Side-chain edits in an antibody Fv designed against a bacterial SPOR domain-containing protein

The target, a bacterial SPOR domain-containing protein or a portion of one, had the sequence: MPDTSKIINGKKFMWDFVIYESKKEAQDLMQKFKDDGFEVELIEEENKYLLYTRRVVTEIVVEGEAPV

The starting Fv had the sequence: VH: EVKLVESGEGLVKPGGSLKLSCAASGFTFSKYFMSWVRQTPEKRLDWVAYISGGSILRYYADTVKGRFTISRDNARNTLYLQMSSLKSEDTAMYYCTRADLDDDDEFMDVWGTGTTVTVSS VL: DIVMTQSQKFMSTSVGDRVSVTCKASQNVYYYLAWYQQKSGQSPKVVIYSGRIRYSGVPDRFTGSGSGTDFTLTISNVQSEDLAEYFCHQYFDPLWTFGGGTKLEIK

Predicted starting complex, target first:
Amino acid sequence: MPDTSKIINGKKFMWDFVIYESKKEAQDLMQKFKDDGFEVELIEEENKYLLYTRRVVTEIVVEGEAPV
Amino acid sequence: EVKLVESGEGLVKPGGSLKLSCAASGFTFSKYFMSWVRQTPEKRLDWVAYISGGSILRYYADTVKGRFTISRDNARNTLYLQMSSLKSEDTAMYYCTRADLDDDDEFMDVWGTGTTVTVSS
Amino acid sequence: DIVMTQSQKFMSTSVGDRVSVTCKASQNVYYYLAWYQQKSGQSPKVVIYSGRIRYSGVPDRFTGSGSGTDFTLTISNVQSEDLAEYFCHQYFDPLWTFGGGTKLEIK
């Protein structure tokens, strides 16, 4: 069973609970996640594909305001 | 004035169905992961489900998987929990919660007032 | 599932004391841990997140410590309004889990 969460490059990613049989199918879903504001990592395991997602908050930092 | 108010309380028999609603106000609802957490009569907290802002991700506790459906209507600022095949173990106070907006920091920073579900024969 | 264990179900203390509530995770949750306070008749409220960071408006007598598997919520100079149940919560894994709770009784 795949790990339900991973640290990838120091960041937490969460499995979408789907095992993709086709790389093309996984890549199509990956793009949908990215369009919805996620970072996504595609991992190949034993000829199957996993998507690990992380929500990215794109906050606009206005000049002169302290970052939060 | 971030506010979450649950509704849909009910007394149902085992095997029954019930739909809970949560009215959200005071924030940009569509940006936040939202969740349902329940508190049993023994006061234990059980996470039930959560849903991403655009609904592309939905996660469920194993105990409710296949029986409960989390959904949201971003135009109406409302979170839902459709419950079916209810069991006595589902008896609890159900809270609507908002996850913090920061990257991968999904602690629940706002909790609603709660609504009671009682499953009894 | 990641099991969160709060070994102390009840703790009794007096105003002015220092108390520590412990929480142990069955596997590494890094810093993805929150503490919630629930007073009788109220909804839970977050007091600590990321293991150590105080939520806005929480008195600085509340501190969180630990990482990985062993976490502690410490309340210094306990006040009567701190009478509550305290729950830990891991959010490293998408299947969130809570500790069983620790009820703090004053006097």

The site combined a helical patch (Lys32, Phe33 and Asp36, with Phe38 on an adjoining strand), a stretch from Thr4 to Phe17, and a segment around Arg54 and Arg55. In the starting design, CDR-H1 and CDR-H2 covered the helical patch, the light chain lay along the N-terminal stretch, and an acidic CDR-H3 faced Lys12 and both arginines. Below, antibody residues are labelled VH or VL and numbered sequentially along each chain, and unlabelled residues belong to the target. All structures and outcomes were computed predictions, untested by experiment. Each mutant was built on the current lead, initially the starting design, and compared with it.

The VH Asp104Gln mutant was predicted to bind less strongly. The aspartate had formed a salt bridge with Arg54, rested against Lys12 and hydrogen-bonded to that lysine's backbone. With glutamine, the complex could not be modelled reliably. A neutral amide can form hydrogen bonds but no salt bridge, so this basic corner of the target may have needed the charge.

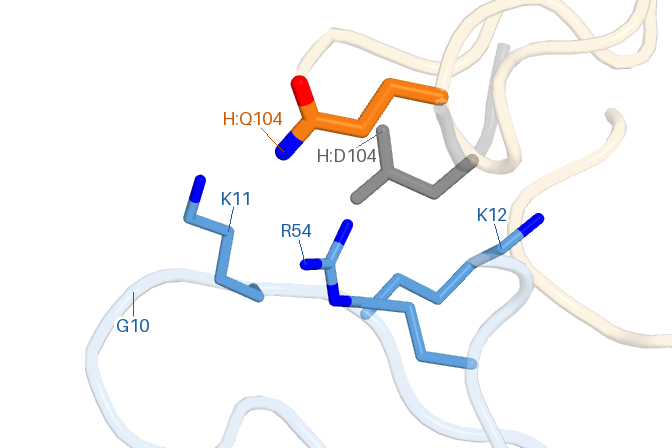
VH Asp104Gln near target Lys12 and Arg54, with the old side chain in gray, the new one in orange and target residues in blue. Each close-up shows one of several predicted models, with close polar atoms joined by dashes; the description keeps to bonds found in a majority of the models.

Once VH Tyr59Trp/VL Phe92Tyr was in the sequence, predicted affinity was lower. VL Tyr92 reproduced the phenylalanine's contacts with Ser5, Ile7 and Lys12. VH Trp59 lay against Met14 and Phe17 but lacked the tyrosine's hydrogen bond to the Trp15 backbone. That missing bond was a plausible cause, although the edits were not separated.

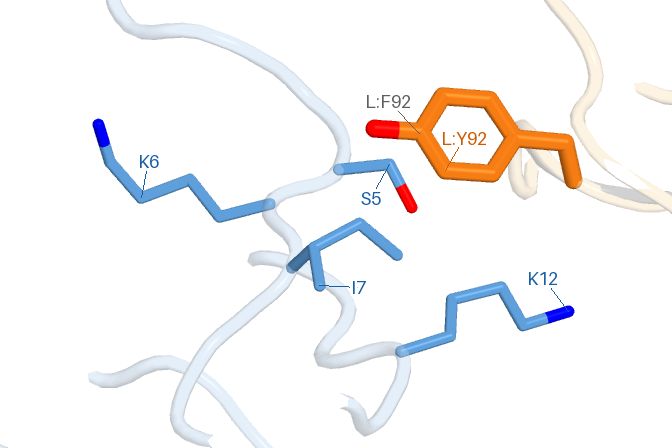
VL Phe92Tyr beside target Ser5, Ile7 and Lys12.

Swapping in VH Tyr59Val/Leu101Tyr left the Fv a weaker binder in the prediction. The valine still touched Phe17 but had no hydroxyl to offer Trp15, and VH Tyr101 leaned on Arg55 where the leucine had met Val57. VH Leu57 also came away from Phe33 and Phe38, so the cost may have included poorer burial of those rings.

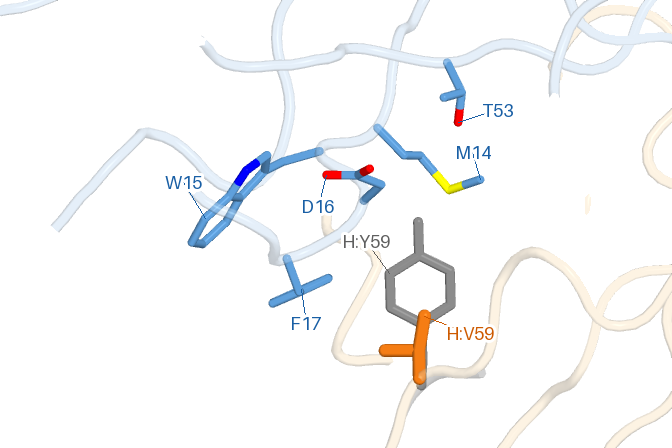
VH Tyr59Val with target Met14, Trp15 and Phe17.

For VH Ile56His/VL Tyr91Glu, the predicted outcome was a large loss of affinity. VH Ile56 had nestled among Lys32, Phe33, Asp36 and Phe38, while VL Tyr91 had hydrogen-bonded to Lys12 through its backbone. Both replacements were more polar, but no dependable binding arrangement emerged to show which had mattered.

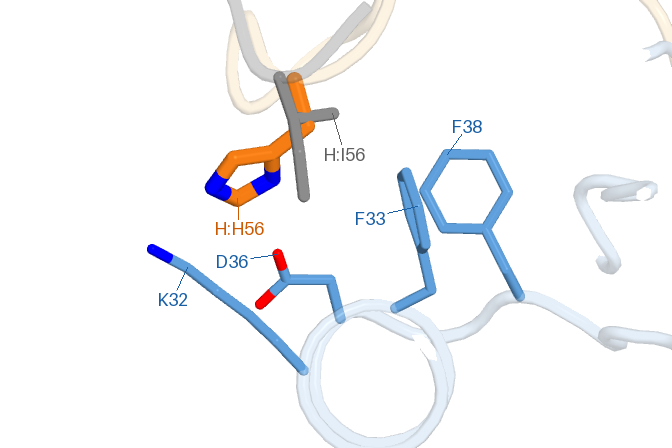
VH Ile56His among target Lys32, Phe33, Asp36 and Phe38.

According to the structural model, VH Tyr59Trp/VL Leu95Val greatly decreased binding. Both original residues had pressed on Phe17, and the mutant's position on the target was uncertain. Enlarging one neighbour of that ring while shortening another may have spoiled the fit around it.

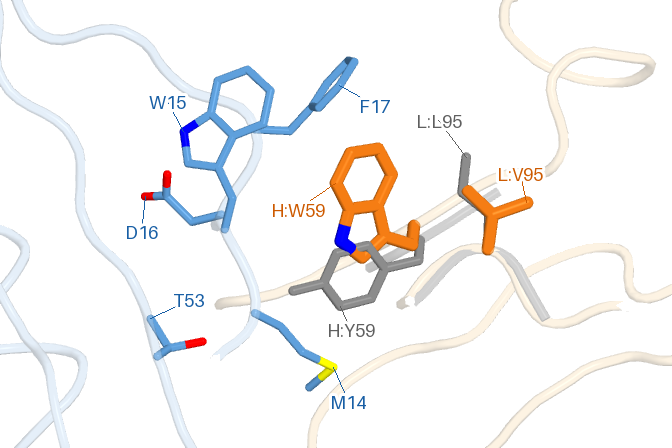
VH Tyr59Trp/VL Leu95Val around target Met14, Trp15 and Phe17.

The VH Ala99Val mutant was predicted to bind more strongly, and it became the current lead. Neither residue made a steady contact with the target. Nearby, VH Glu106 gained a contact with Met14 while VH Asp104 let go of Lys12. The branched side chain may have adjusted CDR-H3 from its base, but the contacts did not clearly explain the gain.

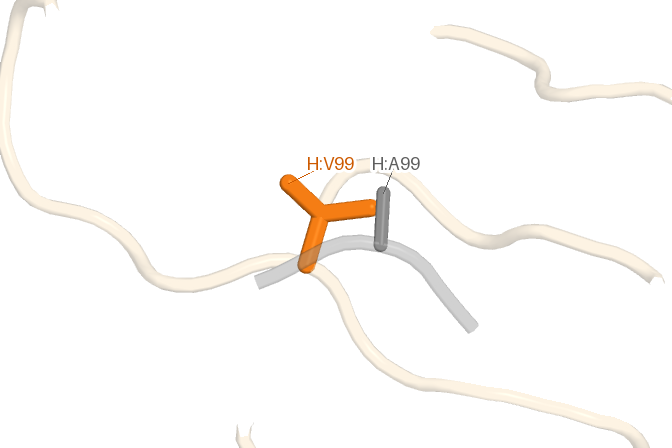
VH Ala99Val, with no target residue close enough to be drawn.

With VL Tyr32Ser in place, computed affinity fell, and the edit was dropped. The tyrosine ring had lain against Lys12, which serine scarcely reached, and VH Glu106 lost Met14. An aromatic face suits the long hydrocarbon stem of a lysine, and removing it probably left that stem less well covered.

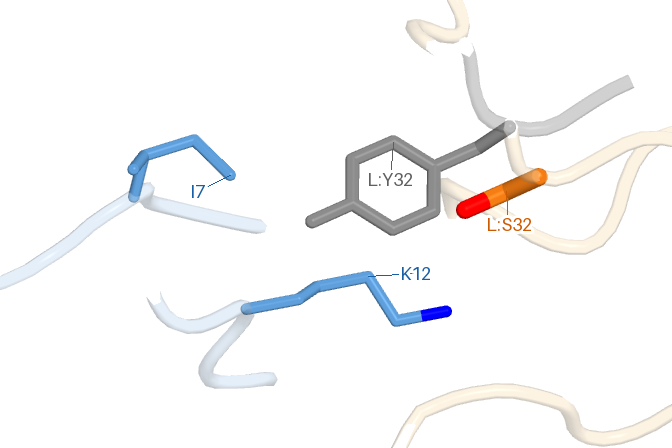
VL Tyr32Ser near target Ile7 and Lys12.

Swapping in VH Asp100Pro/VL Asp93Ser gave a stronger predicted binder, and both edits were carried forward. VH Asp100 had no steady contact in the Ala99Val background, whereas the proline's backbone hydrogen-bonded to Arg55. VL Ser93 preserved the aspartate's hydrogen bond to Thr4, and VH Lys31 gained a salt bridge with Glu59. Stiffening the loop or shedding unpaired negative charge could have helped, but neither edit could be credited alone.

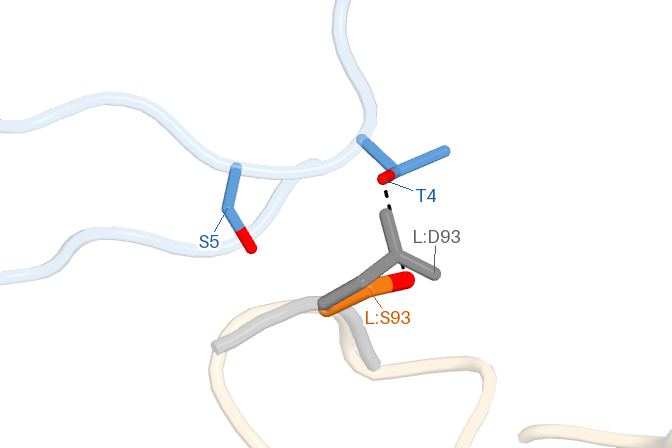
VL Asp93Ser beside target Thr4 and Ser5.

For VH Pro100His/VL Ser56Gly, the prediction was essentially no change in affinity, and the lead was retained. The histidine lost the backbone bond to Arg55, and VL position 56 made no lasting contact in either form. Unless the edits offset each other, neither the proline's rigidity nor its bond was essential.

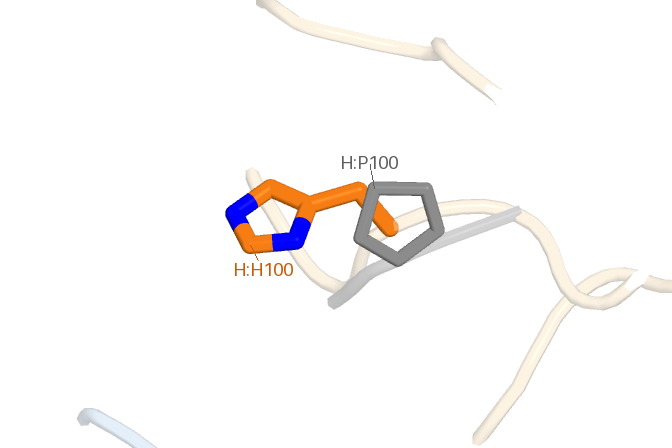
VH Pro100His, with no target residue within drawing range.

According to the model, VH Ile56His on its own sharply decreased binding. Histidine touched and hydrogen-bonded to Asp36 but gave up the isoleucine's contacts with Lys32, Phe33 and Phe38. The new polar bond appeared to be a poor exchange for a hydrophobic fit against the phenylalanines. This edit might therefore have been enough to account for the earlier result with VL Tyr91Glu.

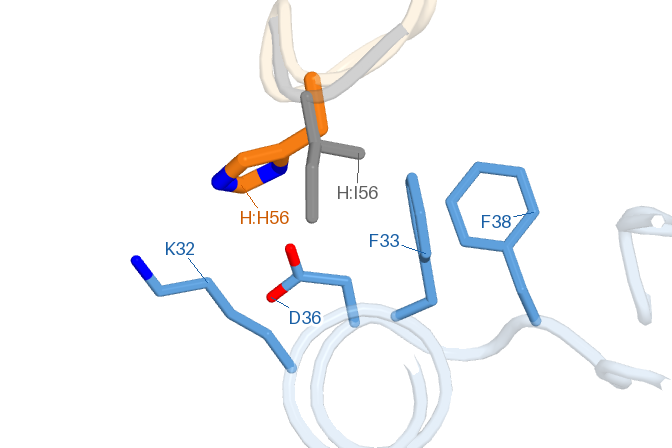
VH Ile56His facing target Phe33, Asp36 and Phe38.

The VH Phe33His mutant was expected to bind far less strongly. The antibody's phenylalanine had bridged Phe38 and Arg55, whereas the smaller, more polar histidine kept only Arg55. The backbone bond from VH Asp102 to Arg55 and the contact of VL Leu95 with Phe17 also disappeared. A nonpolar ring seemed necessary here to cover Phe38 and steady the surrounding interface.

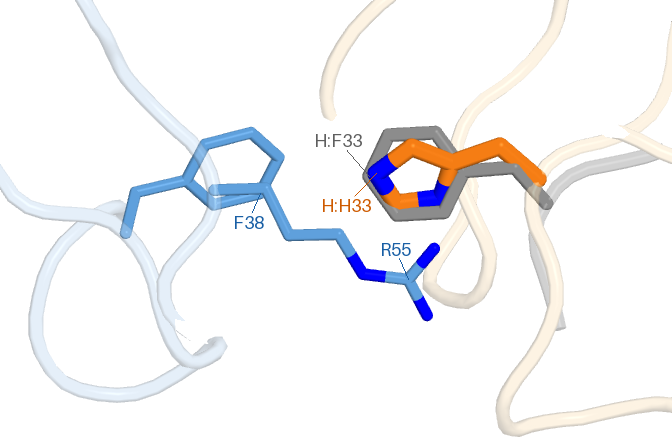
VH Phe33His with target Phe38 and Arg55.

Once VL Tyr91Asn was in the sequence, expected affinity was higher, and this mutant took over as the current lead. The hydrogen bond to Lys12 survived, since it came from the antibody's backbone. The differences lay mainly in CDR-H3, where VH Val99 replaced VH Pro100 and VH Asp102 as the backbone partner of Arg55, and VH Leu101 settled against Arg55 and Val56. The salt bridge from VH Lys31 to Glu59 was lost. Removing the bulky ring may have given the neighbouring heavy-chain loop room to sit better.

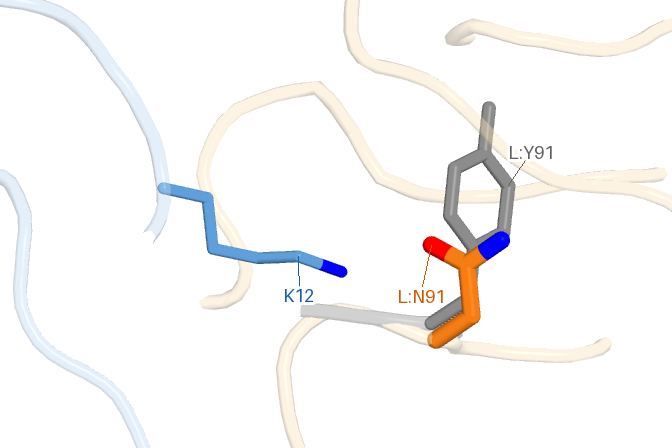
VL Tyr91Asn next to target Lys12.

Swapping in VH Tyr59Lys/VL Arg54Gly left a much weaker binder in the model. The lysine retained Phe17 but lost the tyrosine's contact with Met14 and its bond to Trp15, while VL position 54 had no steady target contact before or after. The Fv shifted, undoing the new contacts of VH Val99 and VH Leu101. The tyrosine was the likelier source of the loss, although an indirect light-chain effect remained possible.

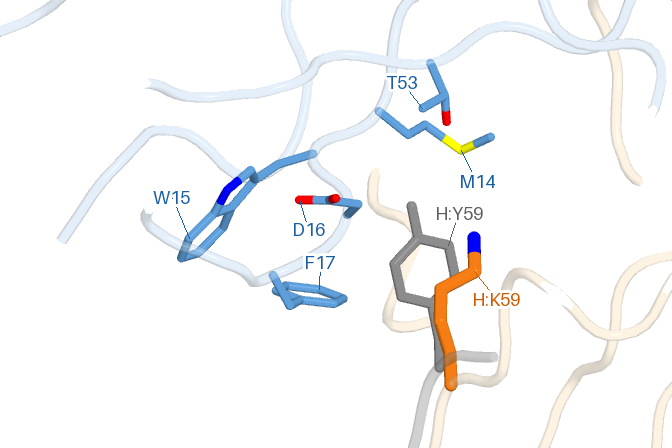
VH Tyr59Lys near target Met14, Trp15 and Phe17.

For VH Gly53Lys, the predicted outcome was a loss of affinity. The glycine had made no steady contact, and the lysine only grazed Asp36, forming no salt bridge. CDR-H3 exchanged the VH Val99 and VH Leu101 contacts with Arg55 for backbone bonds from VH Pro100 and VH Asp105. Replacing glycine may have strained the CDR-H2 turn for little return.

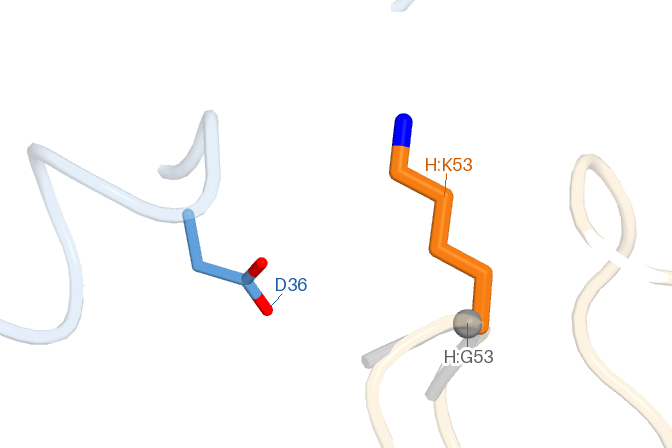
VH Gly53Lys near target Asp36.

According to the model, VH Gly53Lys/Ile56His decreased binding markedly. The lysine just brushed Asp36 and Gly37, and the histidine kept Lys32, Phe33 and Asp36 but lost Phe38. The Fv moved, and VH Ser52, Gly54 and His56 all hydrogen-bonded to Asp36. These bonds apparently failed to offset the lost hydrophobic contact and the disturbed CDR-H3.

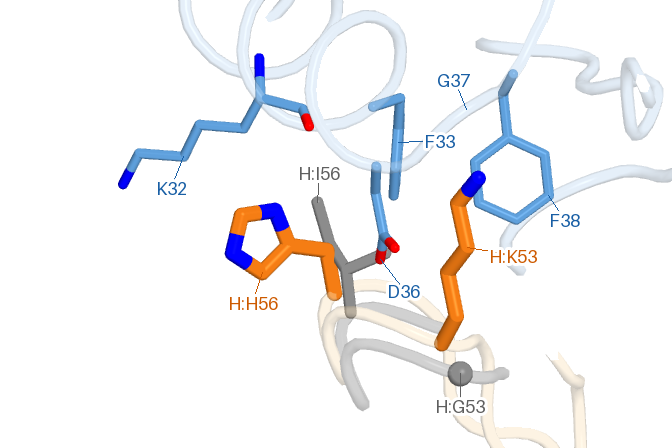
VH Gly53Lys/Ile56His with target Phe33, Asp36, Gly37 and Phe38.

The single VH Ile56His mutant, now built on the lead containing VL Asn91, was again predicted to bind far less strongly. Histidine touched Phe33 and bonded to Asp36, but both it and VH Ser52 lost Phe38. A salt bridge gained between VH Asp103 and Arg54 did not rescue it, which again pointed to the importance of covering Phe38.

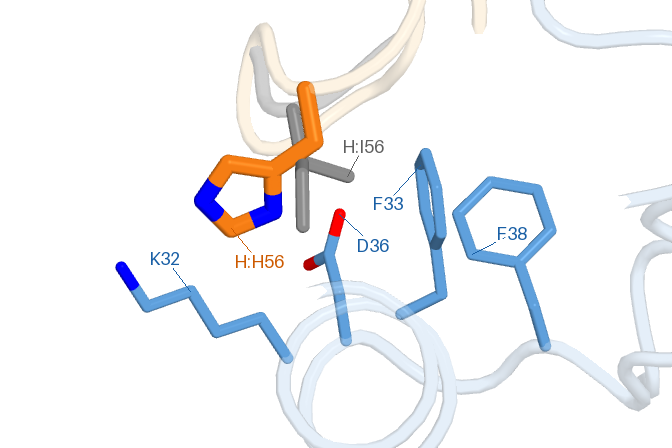
VH Ile56His beside target Lys32, Phe33, Asp36 and Phe38.

Once VH Gly54Lys/Ile56His was in the sequence, computed affinity was much lower. Where glycine had only skimmed Asp36, the lysine lay against it and hydrogen-bonded both to it and to the Asp35 backbone. VH Ser52 and VH Ser55 also bonded to Asp36, yet the histidine again missed Phe38. Any effect of the lysine was obscured by the histidine edit, which had been costly alone.

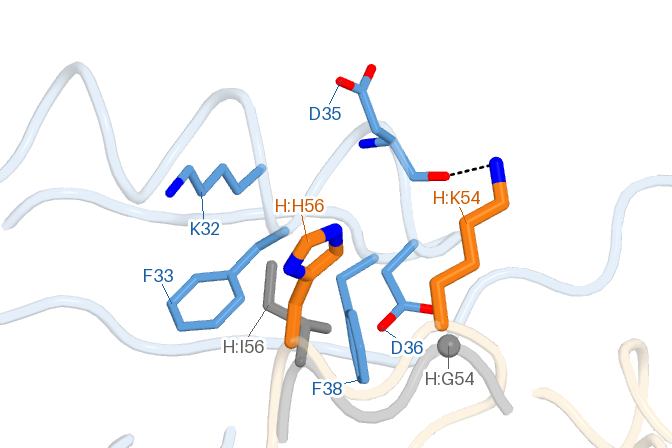
VH Gly54Lys/Ile56His with target Asp35, Asp36 and Phe38.

The best design overall thus carried VH Ala99Val/Asp100Pro and VL Tyr91Asn/Asp93Ser. It was predicted to bind far better than the starting Fv, through a confidently modelled interface. Its sequence was: VH: EVKLVESGEGLVKPGGSLKLSCAASGFTFSKYFMSWVRQTPEKRLDWVAYISGGSILRYYADTVKGRFTISRDNARNTLYLQMSSLKSEDTAMYYCTRVPLDDDDEFMDVWGTGTTVTVSS VL: DIVMTQSQKFMSTSVGDRVSVTCKASQNVYYYLAWYQQKSGQSPKVVIYSGRIRYSGVPDRFTGSGSGTDFTLTISNVQSEDLAEYFCHQNFSPLWTFGGGTKLEIK

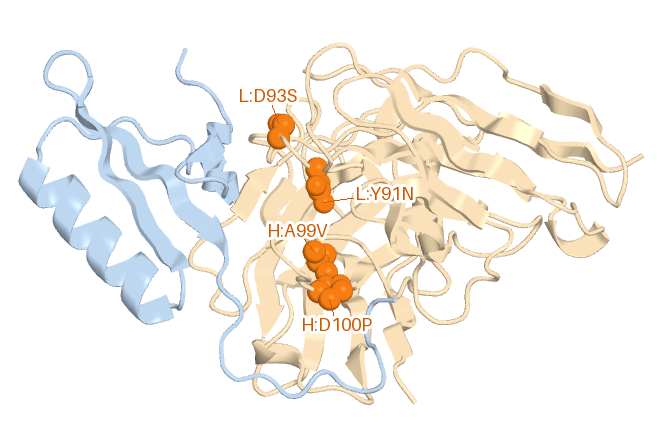
The whole final complex, with the target in pale blue, the Fv in pale orange and side chains that differ from the start as orange spheres.

Taken together, the predictions favored nonpolar cover for the target's Phe33 and Phe38, supplied by isoleucine at VH 56 and phenylalanine at VH 33 alongside VH Leu57. They favored an acid at VH 104 opposite Arg54 and an aromatic ring at VL 32 against Lys12. Tyrosine at VH 59, which reached both Phe17 and the Trp15 backbone, also appeared preferred, though it was only ever replaced together with another residue. VL Phe92, Pro94 and Leu95 completed the hydrophobic surface along the N-terminal stretch, and VH Leu101 lay along Arg55 to Val57.

The predicted gains came from the CDR3 loops, with valine at VH 99, the smaller asparagine at VL 91, and the joint replacement of the aspartates at VH 100 and VL 93. The predictions argued against histidine beside Phe38, lysine at VH 53, and trading hydrophobic contact for extra hydrogen bonds to Asp36.